# Designing an antibody Fv against an archaeal Rieske protein

The surface covered by this Fv was a protruding loop and its neighboring strands on a Rieske (2Fe-2S) protein from a Candidatus Bathyarchaeota archaeon. All structures and binding outcomes here were computed, with nothing measured.

Target: MPSIDEADLKDGTMKMVNVSGKDILLARIGNEVFGVSNICPCRGCDLSKGKLEGYIVSCPCHDWKFDVRTGVYLKTNKKVLTIYRCKIENGKIHIEIF

Starting Fv: VH: QVQLQESGPGLVKPSETLSLTCTVSGGSINDVYEYWGWIRQPPGKGLEWIGSINILEFADYNPSLKSRVTISVDTSKNQFSLKMNSMTAADTAVYYCAREGLRRLGGGGSRRTMTFDYWGQGTLVTVSS VL: QSALTQPPSVSGAPGQRVAISCTGSSALIGAGSKAHWYQQLPRTAPKLLIYGSRNRPSGVPDRFSGSQSGTSASLVITGLQPEDEADYFCQSYDSSTGSTVFGTGTKVTVL

A model of the two together, with the target as the first chain:
């Protein structure tokens, strides 16, 4: 299971990581870490360059908003982003890759 | 292998609306990261992107054409379409449909790009009285 | 507003090297924005030739190569062949507008 150091992802921040050939956006809210596809469906914009406010990531290109817990696009309430399960254990963030 | 084929009228009168359909075969319109686009080329001139759409109807349009263009997708027919209002002689062109696919580049950072990797054969649309 | 400029034409004899430039703003060609190249043979649809500045899709001969520096991209054809006589277009994506932009096009003539 790929992992990164917990210290590399501060509370309230997000970071793109490439693991197993996948571009994954990690978002940390308190003791929770969420993983979603980093690629916005608005023609490949990089979500890590957007904004994270609570559980909501905003795409920098068209200001599309997604809930990182569910992968849902807020405007249509449809699941759009792939979810990658994450857990914090022994100072590391583990990322489940399918 | 994915194949695209344009269909629609070859002749349109000035001020009228162009309607074209692209039929996709050898593959399906089923991935939110794949876009389906229209590009045109006036005779003897360059390529002009018109717009692109995905299965959730997320669409981007060329700003210079946006006010008179609508692209639609019908996943049940495996088709997408172009509607362009208020046609003039300047709109005479070969119209292509194409798939805009996501490709990996490798390395760190943002490593994705979008390219037009499958194209239809093109259809000439002439705007004339 | 956004434009990718190419020379209108270049020519060479069989076996020679030709280069095609593609220049634009930093929004179109730069660290975050890579050029792609398409070959259009006479009376045919364009075909993807180079993507992400330098990558060749399967089936594209290695005599085609691409590079990018600053706000300029370049397509180089070595060992020029008669079948390389075509129009060549660069293309990029303007992330500020969500727009695809094609270059002005270059006709390659094989003498």

Binder residues carry H: (heavy) or L: (light), and target residues have no prefix. Numbering is sequential along each chain. Each design was built on and compared with the reference, meaning the best design so far.

## Around P41 and W64

The first design combined H:Y35D, H:F58W and H:L102Y. H:Y35 had hydrogen-bonded to the P41 backbone and rested against P41 and R43, H:F58 lay against W64 and Y73, and H:L102 touched I39. Together, the mutations compromised predicted affinity. No reliable pose emerged, so none could be blamed individually.

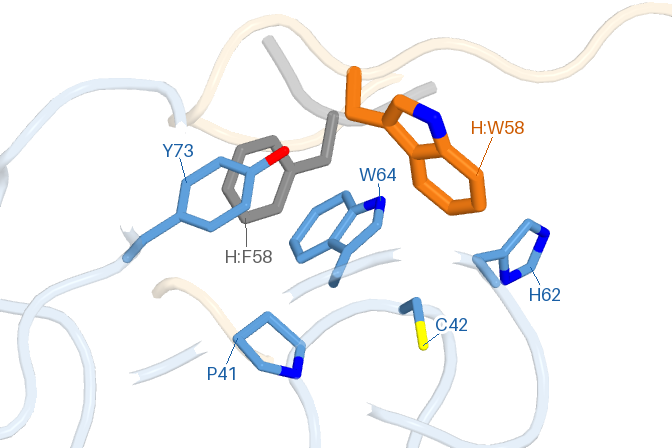
H:F58W near P41, H62, W64 and Y73, with the old side chain gray, the new one orange and the target blue. Dashes in these pictures mark polar contacts in a single prediction; the text counts only contacts that most of the models share.

Next, H:L56Y and H:F58L changed the CDR-H2 leucine touching V80 and the phenylalanine against W64 and Y73. Predicted affinity diminished. The binding pose was again uncertain, leaving no contacts to explain the loss.

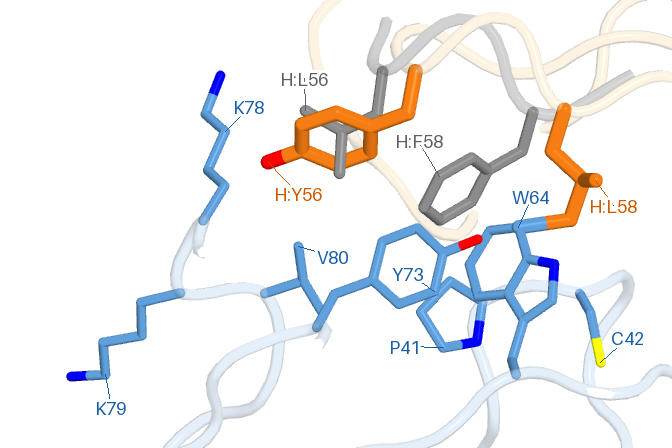
H:L56Y and H:F58L near P41, W64, Y73 and V80.

## The edges of the site

H:R104K replaced a CDR-H3 arginine that only grazed G21. Modelled engagement persisted about unchanged. Lysine kept the charge and made no lasting contact, so little was apparently at stake in this pose.

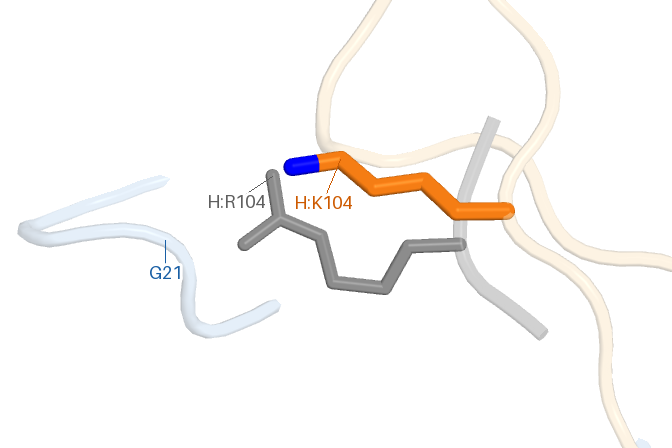
H:R104K beside G21.

H:F58Y added a hydroxyl to the ring against W64 and Y73, while L:S99R changed a serine with no regular target contact. The pair improved predicted affinity and became the reference. H:Y58 stayed against W64 and hydrogen-bonded to H62, and H:S110 settled against M16. L:R99 found no partner, making tyrosine the more visible explanation, though neither mutation was tested alone.

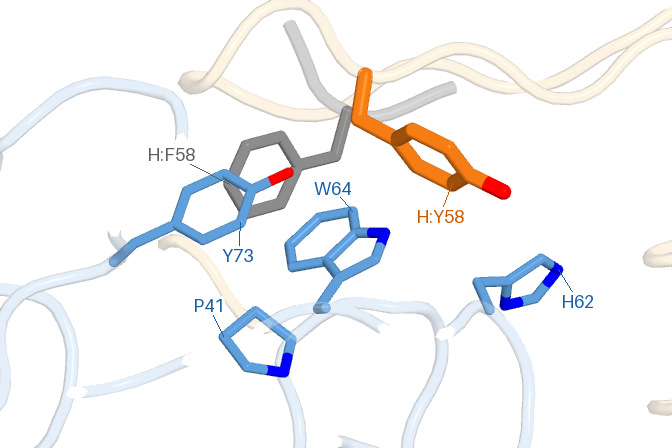
H:F58Y among P41, H62, W64 and Y73.

## Facing the P41 backbone

H:Y35I replaced the CDR-H1 tyrosine spanning P41 and R43, and H:N54G removed a side chain that brushed P41 and W64. Predicted affinity fell below the reference. Isoleucine still touched R43 but had no hydroxyl to offer the P41 backbone, and glycine made no stable contact. The H:Y58 bond to H62 and the H:S110 contact with M16 also disappeared.

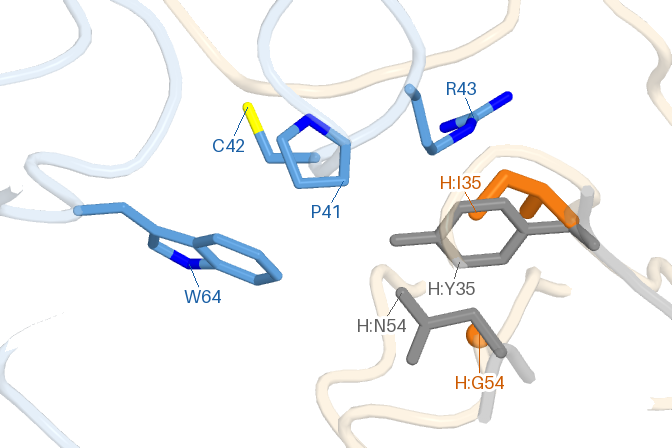
H:Y35I and H:N54G near P41, C42, R43 and W64.

H:Y35D alone put an acid in place of that same tyrosine beside P41 and R43. Modelled engagement waned. Aspartate formed a salt bridge with R43, but H:D60 lost its own, and the P41 contacts vanished. With H:D60 and H:E100 already serving R43, another acid probably could not repay the loss of tyrosine's reach and backbone bond.

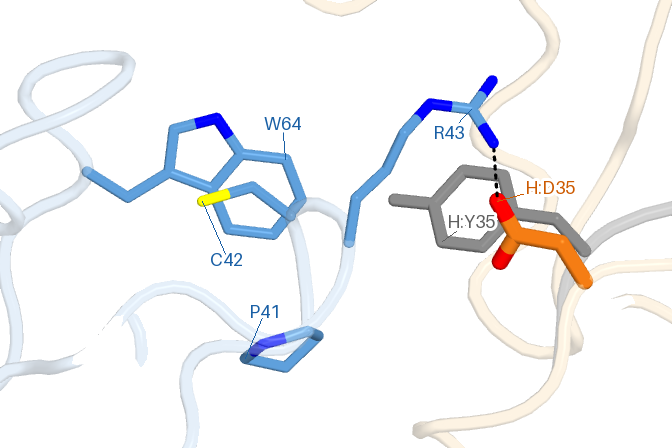
H:Y35D near P41, C42, R43 and W64.

## CDR-H3 and CDR-L3

H:T115V exchanged a hydroxyl for a methyl at a CDR-H3 position with no sustained target contact. This gave a large improvement in predicted affinity and a new reference. Valine made no contact either, but H:S110 gained hydrogen bonds to D23 and N38, and H:R112 came against G44, while H:Y58 released H62. The effect was presumably indirect, perhaps through better seating of the loop.

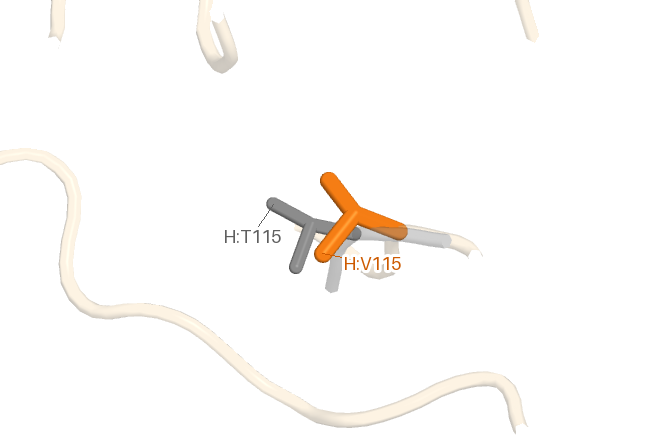
H:T115V, with no target residue close enough to draw.

L:Y93I replaced a CDR-L3 tyrosine lying against R43. Predicted affinity diminished. Isoleucine no longer reached the target, suggesting it was too short to flank the arginine. H:Y58 regained H62, but H:R112 left G44 and the L:S95 backbone lost a hydrogen bond to H62.

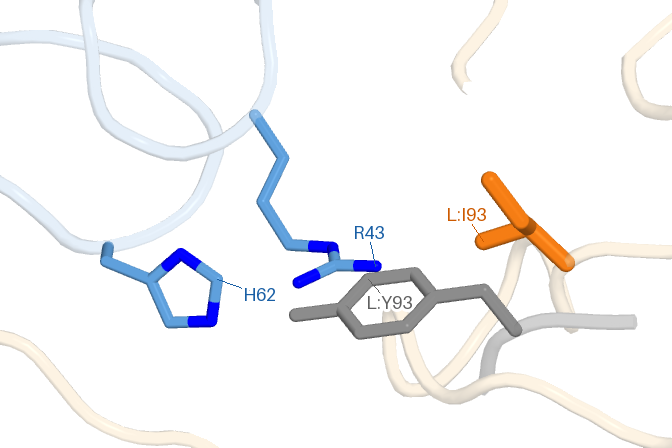
L:Y93I near R43 and H62.

H:S110G removed the serine touching M16 and bonded to D23 and N38, while H:M114V and L:Y93R changed residues flanking R43. Modelled engagement weakened. Glycine only skimmed M16 and D23. Both other replacements still touched R43, although L:R93 brought a like charge close. Either the missing serine bonds or repulsion could have contributed.

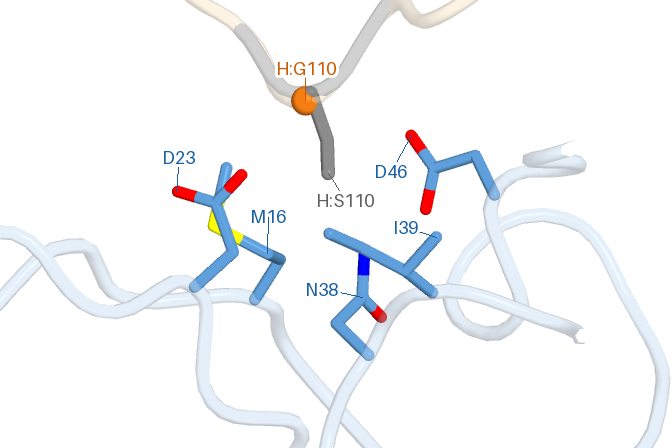
H:S110G near M16, D23, N38, I39 and D46.

H:V32I enlarged a valine resting on P41, and H:S110G again removed the serine beside M16, D23 and N38. The combination lowered predicted affinity. Isoleucine extended to V80, but glycine again lacked the hydrogen bonds. That recurring loss suggested the serine mattered, without isolating it.

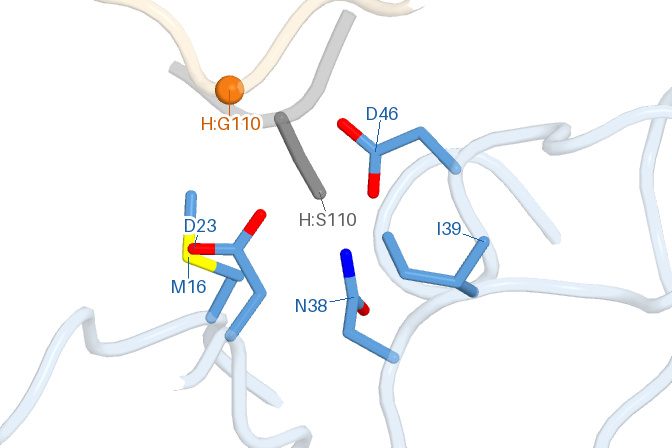
H:S110G and the surrounding M16, D23, N38, I39 and D46.

## The pocket around R43

H:D60E lengthened an acid salt-bridged to R43, and H:M114N made a neighbor lying against R43 polar. Predicted affinity dropped. Glutamate kept the bridge and added side-chain contact, whereas asparagine hardly reached R43. Losing methionine's nonpolar surface was a plausible cause.

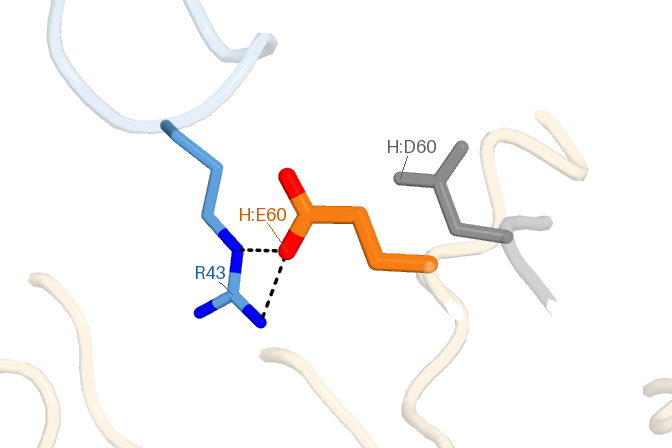
H:D60E beside R43.

H:D60E, H:M114V and L:Y93R then changed the acid, methionine and tyrosine around R43 together. Modelled engagement stayed about the same, and the reference stood. All still contacted R43, with the salt bridge intact despite the nearby positive charge. This pointed toward H:S110G and H:M114N as the liabilities in the earlier combinations, although compensation among these mutations remained possible.

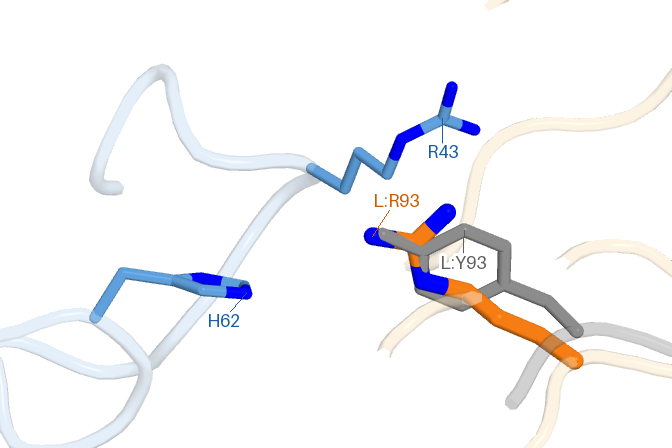
L:Y93R near R43 and H62.

H:M114L alone swapped the methionine against R43 for another hydrophobe. Predicted affinity was roughly conserved, and the mutation was not kept. Leucine maintained the contact, although H:D60 lost its salt bridge and H:R104 bonded to the G21 backbone. The position seemed to need nonpolar surface more than methionine specifically.

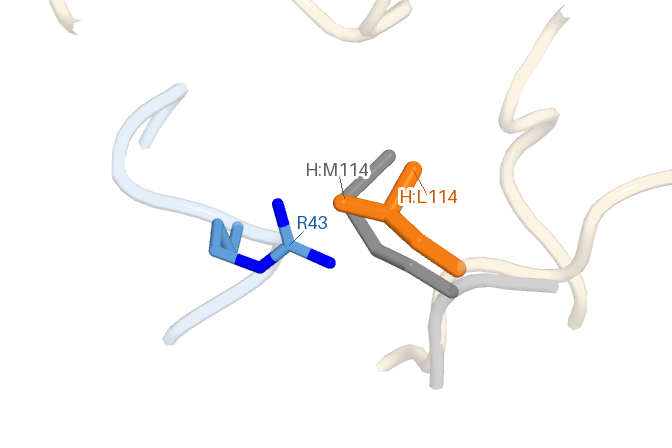
H:M114L beside R43.

## Around D23 and H62

H:R104T and H:R112S removed arginines that both formed salt bridges with D23 in the reference, where H:R112 also touched I39 and G44. Predicted affinity diminished sharply. Threonine merely grazed G21, while H:S112 kept I39 and bonded to D23 through its backbone. H:S110 also lost its bonds to D23 and N38, so the whole polar network appeared to have loosened.

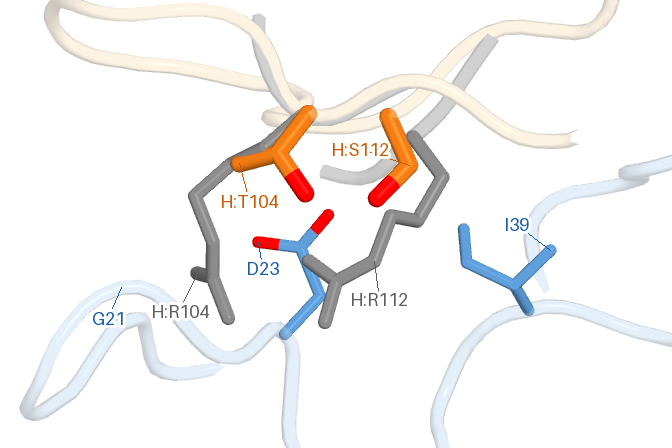
H:R104T and H:R112S near G21, D23 and I39, with the old binder laid onto the new pose.

H:R112Y replaced the arginine contacting D23, I39 and G44, while L:G98D and L:T100N changed positions that had no persistent contact in the reference. Modelled engagement intensified, and all were carried forward. Tyrosine hydrogen-bonded to D23 and retained I39, with H:R104 still supplying a salt bridge. L:D98 touched and hydrogen-bonded to H62 as the L:S95 bond disappeared, and L:N100 brushed R43. Keeping D23 satisfied while giving H62 a side-chain partner may have helped, but the credit could not be divided.

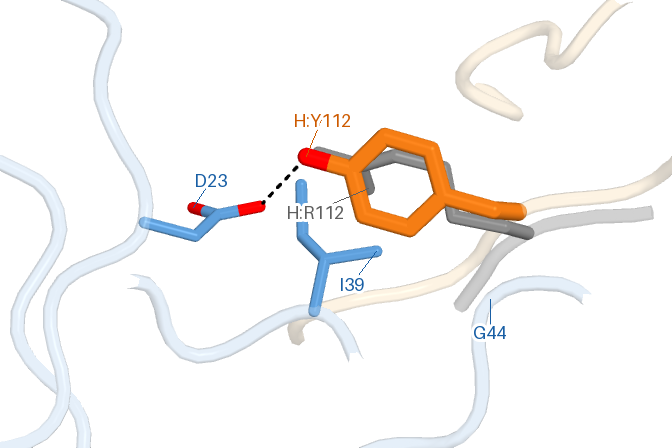
H:R112Y near D23, I39 and G44.

## What this target wants

That last design was the best overall, carrying H:F58Y, H:R112Y, H:T115V, L:G98D, L:S99R and L:T100N. Its predicted binding was far better than the starting Fv's, with a confidently modelled interface.

Final Fv: VH: QVQLQESGPGLVKPSETLSLTCTVSGGSINDVYEYWGWIRQPPGKGLEWIGSINILEYADYNPSLKSRVTISVDTSKNQFSLKMNSMTAADTAVYYCAREGLRRLGGGGSRYTMVFDYWGQGTLVTVSS VL: QSALTQPPSVSGAPGQRVAISCTGSSALIGAGSKAHWYQQLPRTAPKLLIYGSRNRPSGVPDRFSGSQSGTSASLVITGLQPEDEADYFCQSYDSSTDRNVFGTGTKVTVL

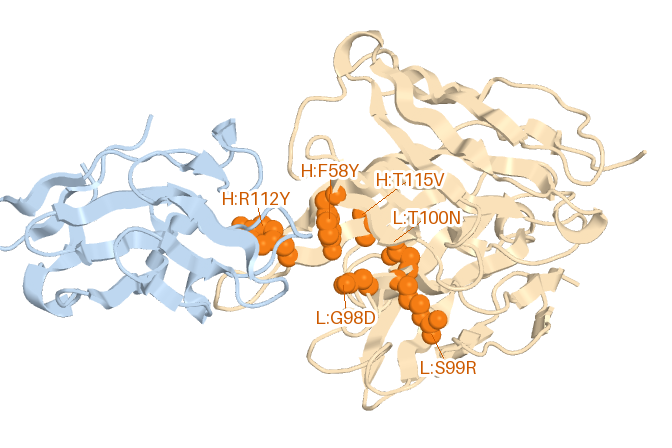
The final complex, with the target pale blue, the binder pale orange and side chains that differ from the start as orange spheres.

The predictions favored enclosing R43 with acids at H:60 and H:100, a hydrophobe at H:114 and a long side chain such as tyrosine at L:93. H:Y33 and H:Y35 bonded to the backbone of I39 and P41, while H:L56 and H:Y58 covered the hydrophobic patch of W64, Y73 and V80.

Around D23, they favored hydrogen-bond donors and positive charge, supplied by H:R104, H:S110 and H:Y112. H62 accommodated aspartate at L:98. Valine at H:115 gave the clearest single-mutation gain in predicted affinity without touching the target.

The predictions argued against replacing H:Y35 with a shorter side chain, putting isoleucine at L:93 or shortening H:R104 and H:R112 together. Less certainly, they also disfavored glycine at H:110 and asparagine at H:114.